Client: What chemical problem does this site pose for a binder?

Consultant: The target is an AraC/XylS-type helix-turn-helix domain protein from the Bacteroidota/Chlorobiota group. Its helices mix isoleucines and tyrosines with asparagines and charged, mostly basic, side chains. A binder has to cover the greasy patches while accommodating the polar groups between them.

Client: We have a 69-residue minibinder.

The target sequence is MTIYQAEINRIKRNCYSNKSRINTVVEARRSIEHSFDKALTLNLLSHHCFTSKYHLLRLFKRYYGQTPTQYLTEKRISIAKELLTNGYNVTDTCYEIGIESPSSFSTLFKMHTGVTPSQ

The starting design is MKSLLGFIREVRKFIYDIPFGSKDFGKYLFSAYDFFYKKTKDEEDKKALEELYELLTEQKKFYKELKSD

A model of the two together, with the target as the first chain:
Amino acid sequence: MTIYQAEINRIKRNCYSNKSRINTVVEARRSIEHSFDKALTLNLLSHHCFTSKYHLLRLFKRYYGQTPTQYLTEKRISIAKELLTNGYNVTDTCYEIGIESPSSFSTLFKMHTGVTPSQ
Amino acid sequence: MKSLLGFIREVRKFIYDIPFGSKDFGKYLFSAYDFFYKKTKDEEDKKALEELYELLTEQKKFYKELKSD
């Protein structure tokens, strides 16, 4: 086995590892994208992806630069902006994005946008 | 990039350190592959480079999955 073949064999092992890690985080991201309006928790995401919560947190932050919860919140706020622009009221917007409390929604919206949903 | 072994080690680093580079780093690696493949006369080394190309192509596909909707 040449030194080049030895290095390529190391690359092959890394590729198999990468495939598993990338599939895990893509699956988690797609779950958030399709189910942002549901009661989606880190426990449910990690269970769906057949991994521990801490492993999912580390991987998701590594590949997307934020936690799954941060990603979910940004997705929800992005959709909320669209709904409010299209004439949805605050209460209906809140429930469409999976937040049970309009007051919690208003706080979260202001935190991410700098304004309340009524503004 | 001065040698074939140096190039192979850069590919290993790229695969290991997935979000480390610019979006142009993959283009650099494929261009470097073409350069080394044309220079290499040893058939075992050419075969090793062909395997490396397949691995790079597969990894590019997985990186695309990270950003696809």

Consultant: All structures and binding effects here are computed, so they are plausible guesses and not measurements.

Client: Does changing the binder's A to I at position 48 weaken or strengthen its grip?

Consultant: It is predicted to strengthen it. In helix 3, alanine only grazes target I8, whereas isoleucine rests against both I8 and Y4, probably filling spare hydrophobic space. Elsewhere, binder D69 gains a salt bridge to target R29, while binder D45 leaves target Y4. This mutant becomes the working design.

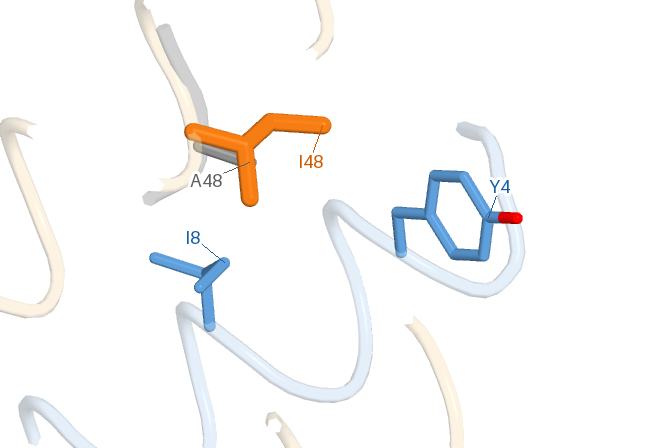
A to I at position 48 beside target Y4 and I8, with the old side chain gray, the new one orange and target residues blue. Only one of the repeated predictions is pictured each time, with dashes for its possible hydrogen bonds; the description keeps to bonds found in a majority of the models.

Client: If we change F to L at position 62, do we lose affinity?

Consultant: Yes, predicted affinity falls sharply. The helix 3 phenylalanine lies against target K19 and I22. Leucine is smaller but also hydrophobic, and the mutant has no reliable pose, so contacts cannot explain the drop. The working design stands.

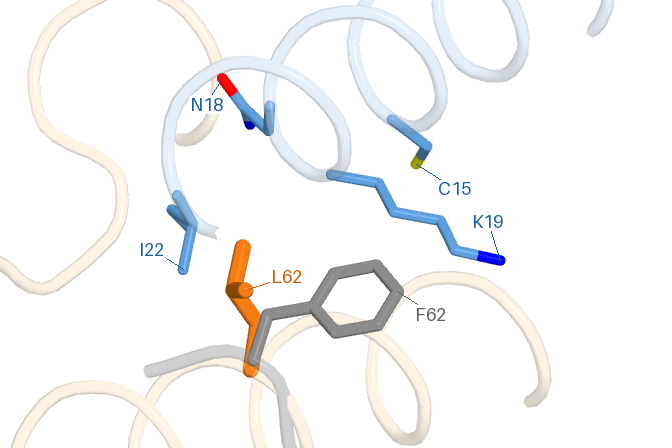
F to L at position 62, overlaid on the earlier pose near target C15, N18, K19 and I22.

Client: Classify the combined effect of L to W at position 52, E to Y at 65 and L to I at 66.

Consultant: Predicted binding is greatly decreased, so we discard them. In helix 3, binder L52 touches target I8, binder L66 sits against target I22 and Y63, and binder E65 is peripheral. Added bulk or altered branching might spoil the fit, but no dependable pose emerges to tell us.

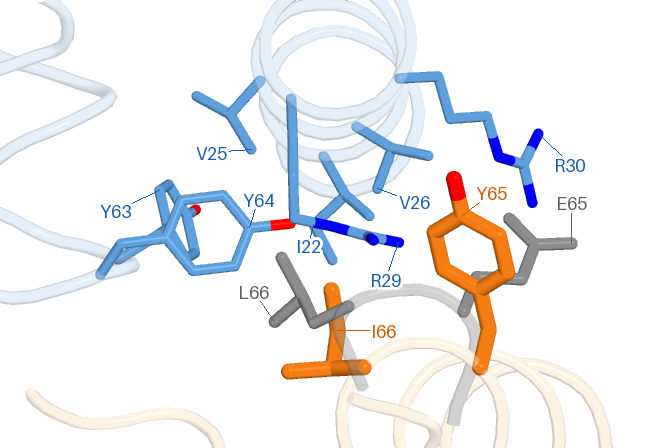
L to I at 66 and E to Y at 65, overlaid on the earlier pose near target I22, R29, Y63 and Y64.

Client: Does E to D at position 51 make this a weaker binder?

Consultant: No, predicted binding is about unchanged. Both acids touch target K12 from helix 3 and form a salt bridge with it. The flexible lysine presumably accommodates the shorter side chain. We stay with E51.

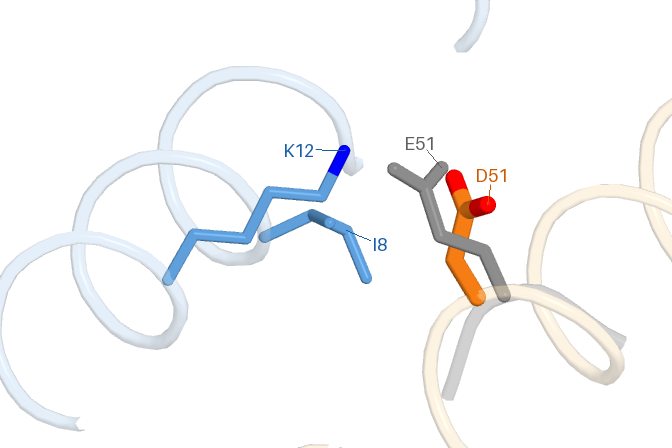
E to D at position 51 beside target I8 and K12.

Client: Is the grip weakened or strengthened by P to R at position 19, L to Y at 66 and D to S at 69?

Consultant: Greatly weakened, by prediction, and none is kept. The binder's loop residue P19 has no lasting contact, its L66 meets target I22 and Y63, and its D69 pairs with target R29. Serine cannot supply that charge, but with the pose uncertain, no single mutation can be blamed.

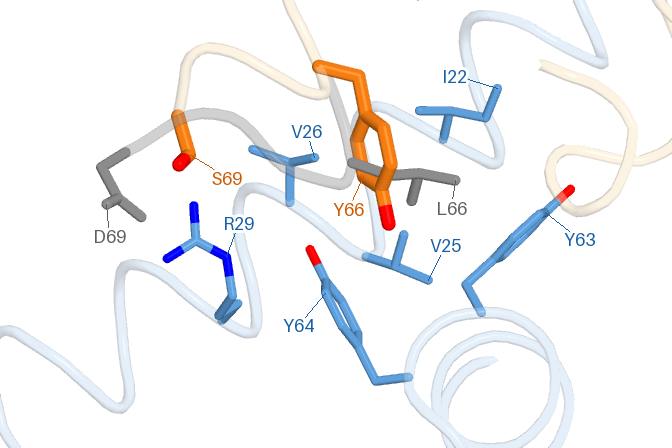
L to Y at 66 and D to S at 69 near target I22, R29, Y63 and Y64.

Client: Do we lose affinity with V to I at position 11, I to M at 18 and I to L at 48?

Consultant: Yes, a large loss is predicted. Binder V11, in helix 1, meets target I11, binder I18 brushes target N18 from the loop, and binder I48 covers target Y4 and I8. Every replacement stays hydrophobic, so shape may matter, though no trustworthy pose shows how. We keep the working design.

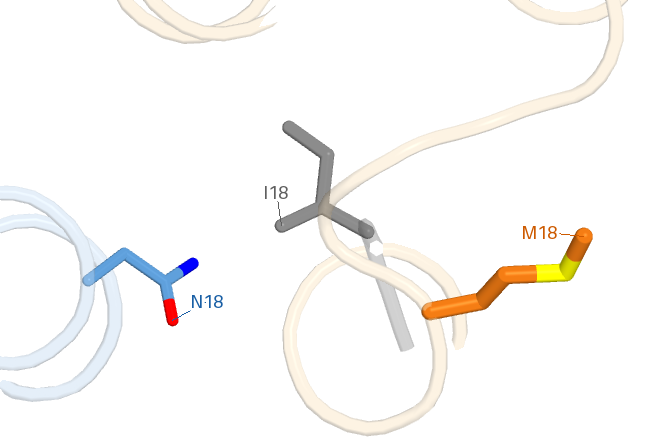
I to M at position 18, overlaid on the earlier pose near target N18.

Client: How would you classify L to K at position 4 with R to K at 12?

Consultant: As a large decrease in computed binding, so both are dropped. In helix 1, binder L4 leans on target Y4, while binder R12 bridges to target E7 and lies along R10 and I11. One mutation puts charge at a hydrophobic contact, and the other removes arginine's broad guanidinium group. Either could hurt, but the mutant's placement is unresolved.

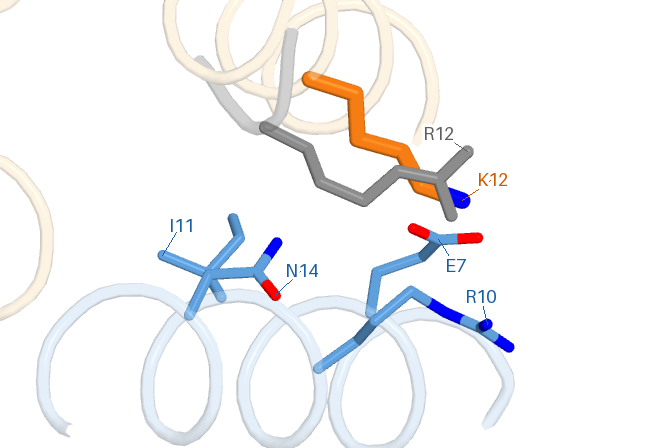
R to K at position 12, overlaid on the earlier pose near target E7, R10, I11 and N14.

Client: Is the binder weaker with I to V at position 8, I to L at 15 and Q to L at 59?

Consultant: Yes, much weaker in the prediction, and we pass on it. Binder I8 contacts target Y4 and E7, and binder I15 contacts target N14 and C15. Binder Q59 hydrogen-bonds to target N18, which a leucine side chain cannot do. That is only a possible cause, as no convincing pose results.

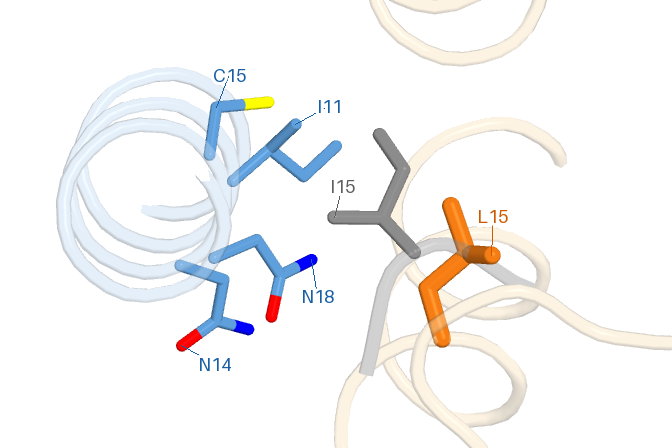
I to L at position 15, overlaid on the earlier pose near target I11, N14, C15 and N18.

Client: What happens to the grip with I to R at position 48 and L to M at 66?

Consultant: It is expected to weaken, so neither stays. Arginine brings charge to the patch at target Y4 and I8, and methionine is more flexible than the leucine against target I22 and Y63. Without a settled pose, their effects cannot be separated.

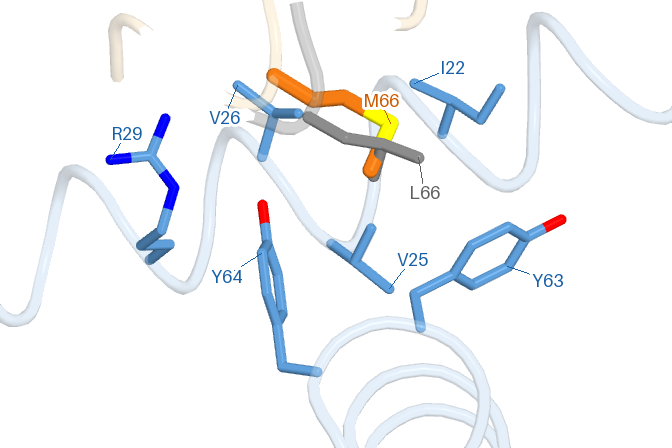
L to M at position 66, overlaid on the earlier pose near target I22, R29, Y63 and Y64.

Client: Does Q to N at position 59 cost affinity?

Consultant: Yes, predicted affinity falls. From helix 3, glutamine touches target C15 and hydrogen-bonds to N18. Asparagine keeps the amide but is one carbon shorter, so it may not reach, although its pose is too uncertain to confirm that. Q59 stays.

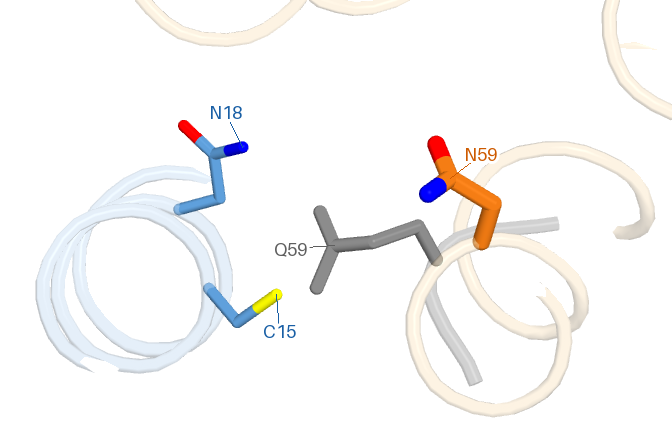
Q to N at position 59, overlaid on the earlier pose near target C15 and N18.

Client: Classify V to Y at position 11, I to F at 18 and L to I at 52, taken together.

Consultant: Modelled binding is decreased, and we leave them out. The original side chains meet target I11, N18 and I8 respectively, N18 only lightly. Aromatic rings may crowd the interface, but there is no firm pose to check this against.

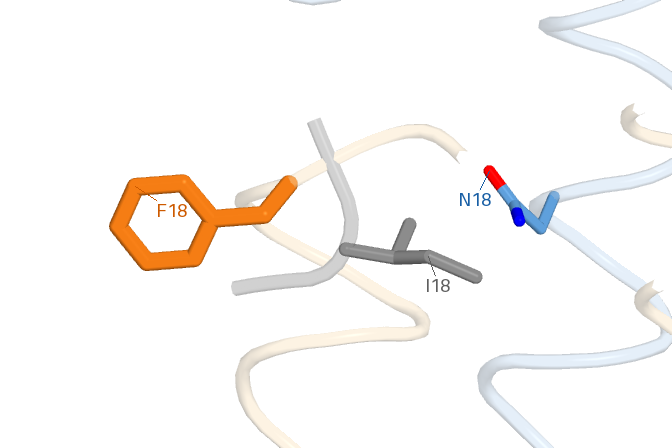
I to F at position 18 near target N18.

Client: Does L to E at position 5 make the binder weaker?

Consultant: No, expected binding is essentially the same. Glutamate lies against target Y4 as leucine does, with small contact shifts elsewhere. This spot near the start of helix 1 is probably exposed enough to tolerate charge. The working design retains L5.

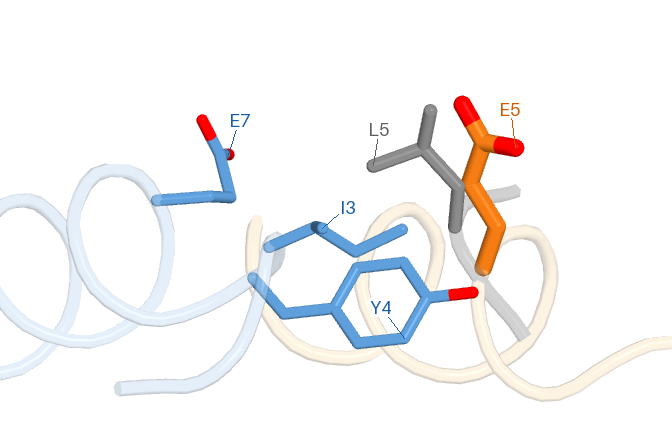
L to E at position 5 near target I3, Y4 and E7.

Client: Would L to E at position 52 with L to I at 55 loosen or tighten the grip?

Consultant: The prediction is a far looser grip, so we reject the pair. These helix 3 leucines cover target I8, K12 and C15. Burying an acid is costly, and isoleucine's branching suits a helix less well, but lacking a credible pose, both explanations remain guesses.

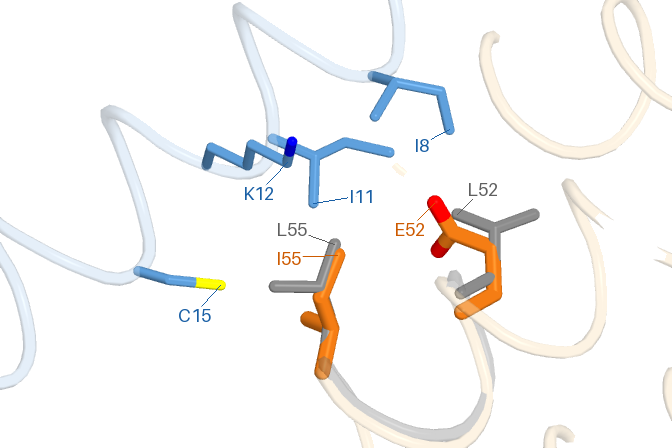
L to I at 55 and L to E at 52, overlaid on the earlier pose near target I8, I11, K12 and C15.

Client: If we combine V to K at position 11 with E to D at 51, do we lose affinity?

Consultant: Yes, predicted affinity falls steeply, and we keep neither. No reliable pose is available, but D51 alone makes little difference, which points to the lysine. It likely puts a charge where valine makes a hydrophobic contact with target I11.

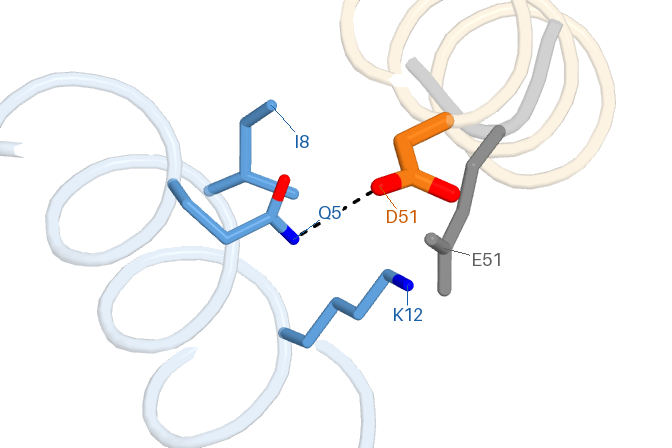
E to D at position 51 near target Q5, I8 and K12.

Client: Classify the effect of I to T at position 15, F to L at 62 and S to K at 68.

Consultant: Predicted binding is greatly increased, making this the working design. In helix 1, threonine keeps isoleucine's contacts with target N14 and C15 and its backbone bond to N18, while adding a hydrogen bond to N14. Leucine meets target K19 and I22 as phenylalanine does. Lysine, in the terminal loop, gives up serine's hydrogen bonds to target R29 and R30. Binder E58 gains a salt bridge to target K19, and binder D69 loses its own to R29.

Threonine's hydroxyl plausibly suits the asparagine, but no mutant isolates it. Since L62 alone fares so poorly, its effect appears to depend on the accompanying mutations.

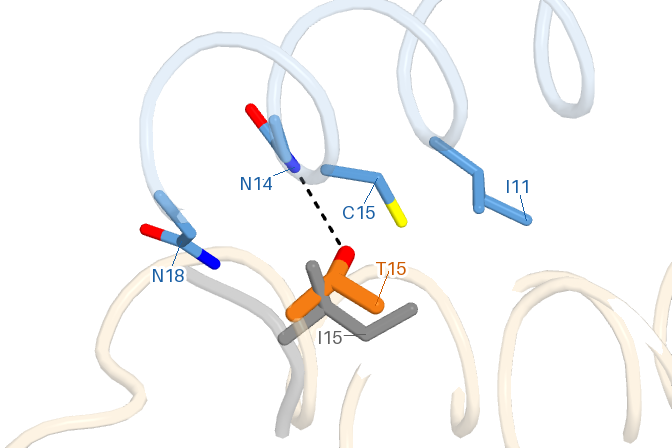
I to T at position 15 beside target I11, N14, C15 and N18.

Client: Do F to N at position 20 and K to F at 67 make a weaker binder?

Consultant: No, a stronger one is predicted, and both join the working design. In the loop, phenylalanine hardly reaches target R62, whereas asparagine hydrogen-bonds to the backbone of target R62 and Y63 and rests on Y63. In helix 3, lysine has no stable partner, whereas phenylalanine lies against target Y64. Either gain could outweigh the losses, which include binder E58's salt bridge.

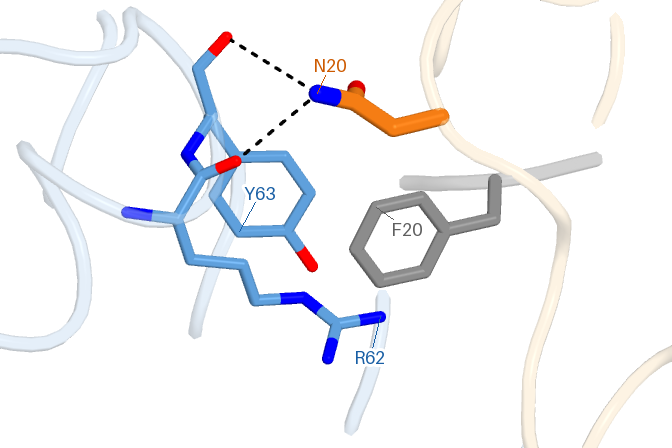
F to N at position 20 beside target R62 and Y63.

Client: How does the grip respond to R to L at position 12, L to Q at 62 and L to A at 66?

Consultant: It weakens greatly in the prediction, so none is adopted. Leucine still touches target R10 and I11 but loses arginine's salt bridge to E7. Glutamine holds target K19 but lets go of N18 and I22. Alanine keeps target Y63 but also leaves I22. Uncovering that isoleucine and breaking the salt bridge may both contribute.

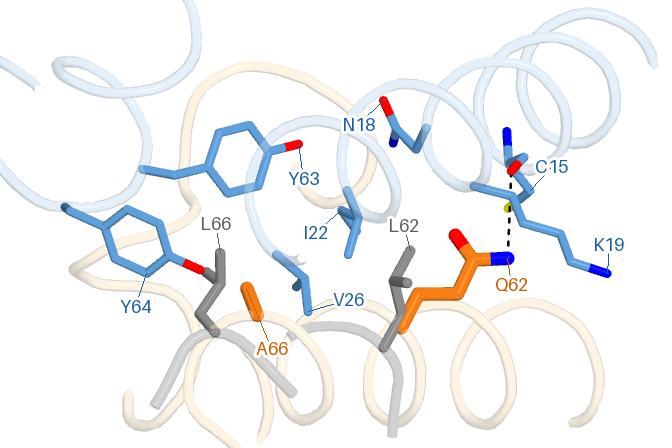
L to A at 66 and L to Q at 62 near target N18, K19, I22, Y63 and Y64.

Client: Do we lose affinity with V to D at position 11?

Consultant: Yes, the computed loss is large, and V11 stays. Valine sits against target I11, while aspartate finds no steady partner. Binder F14 picks up contacts with target I11 and C15, but binder R12 loses its hold on target E7, R10 and I11. A charge at this hydrophobic spot seems to displace helix 1.

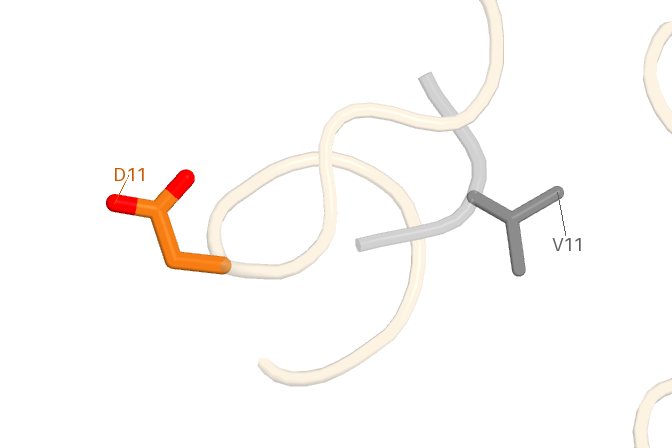
V to D at position 11, with the old binder overlaid on the new pose.

Client: Which design comes out best overall?

Consultant: The one carrying T15, N20, I48, L62, F67 and K68. It is predicted to bind far better than the start, with a confidently modelled interface.

Its sequence is MKSLLGFIREVRKFTYDIPNGSKDFGKYLFSAYDFFYKKTKDEEDKKILEELYELLTEQKKLYKELFKD

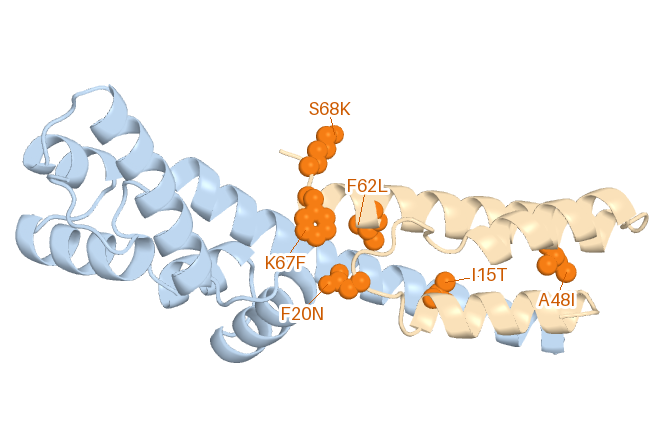
The final complex, with the target pale blue, the binder pale orange and side chains that differ from the start as orange spheres.

Client: What does this target want from a binder?

Consultant: The predictions favor hydrophobic cover along the site: binder I8 and I48 on target Y4, with I48 also on target I8, binder V11 on target I11, and binder L55 on target K12 and C15. Farther along, binder L62, Y63 and L66 surround target I22, and binder F67 meets target Y64.

They also favor polar partners among those patches: binder R12 for target E7, an acid at 51 for target K12, T15 for target N14, a full-length glutamine at 59 for target N18, and N20 for the backbone of target R62 and Y63. Support is most direct at 11, 48 and 59, where single mutations shift the outcome, while the other preferences rest largely on contacts and combined mutations.

Position 5 tolerates an acid, and 51 accepts either acid. The predictions argue against charge at 11, shortening 59, uncovering target I22, and using L62 without its accompanying mutations.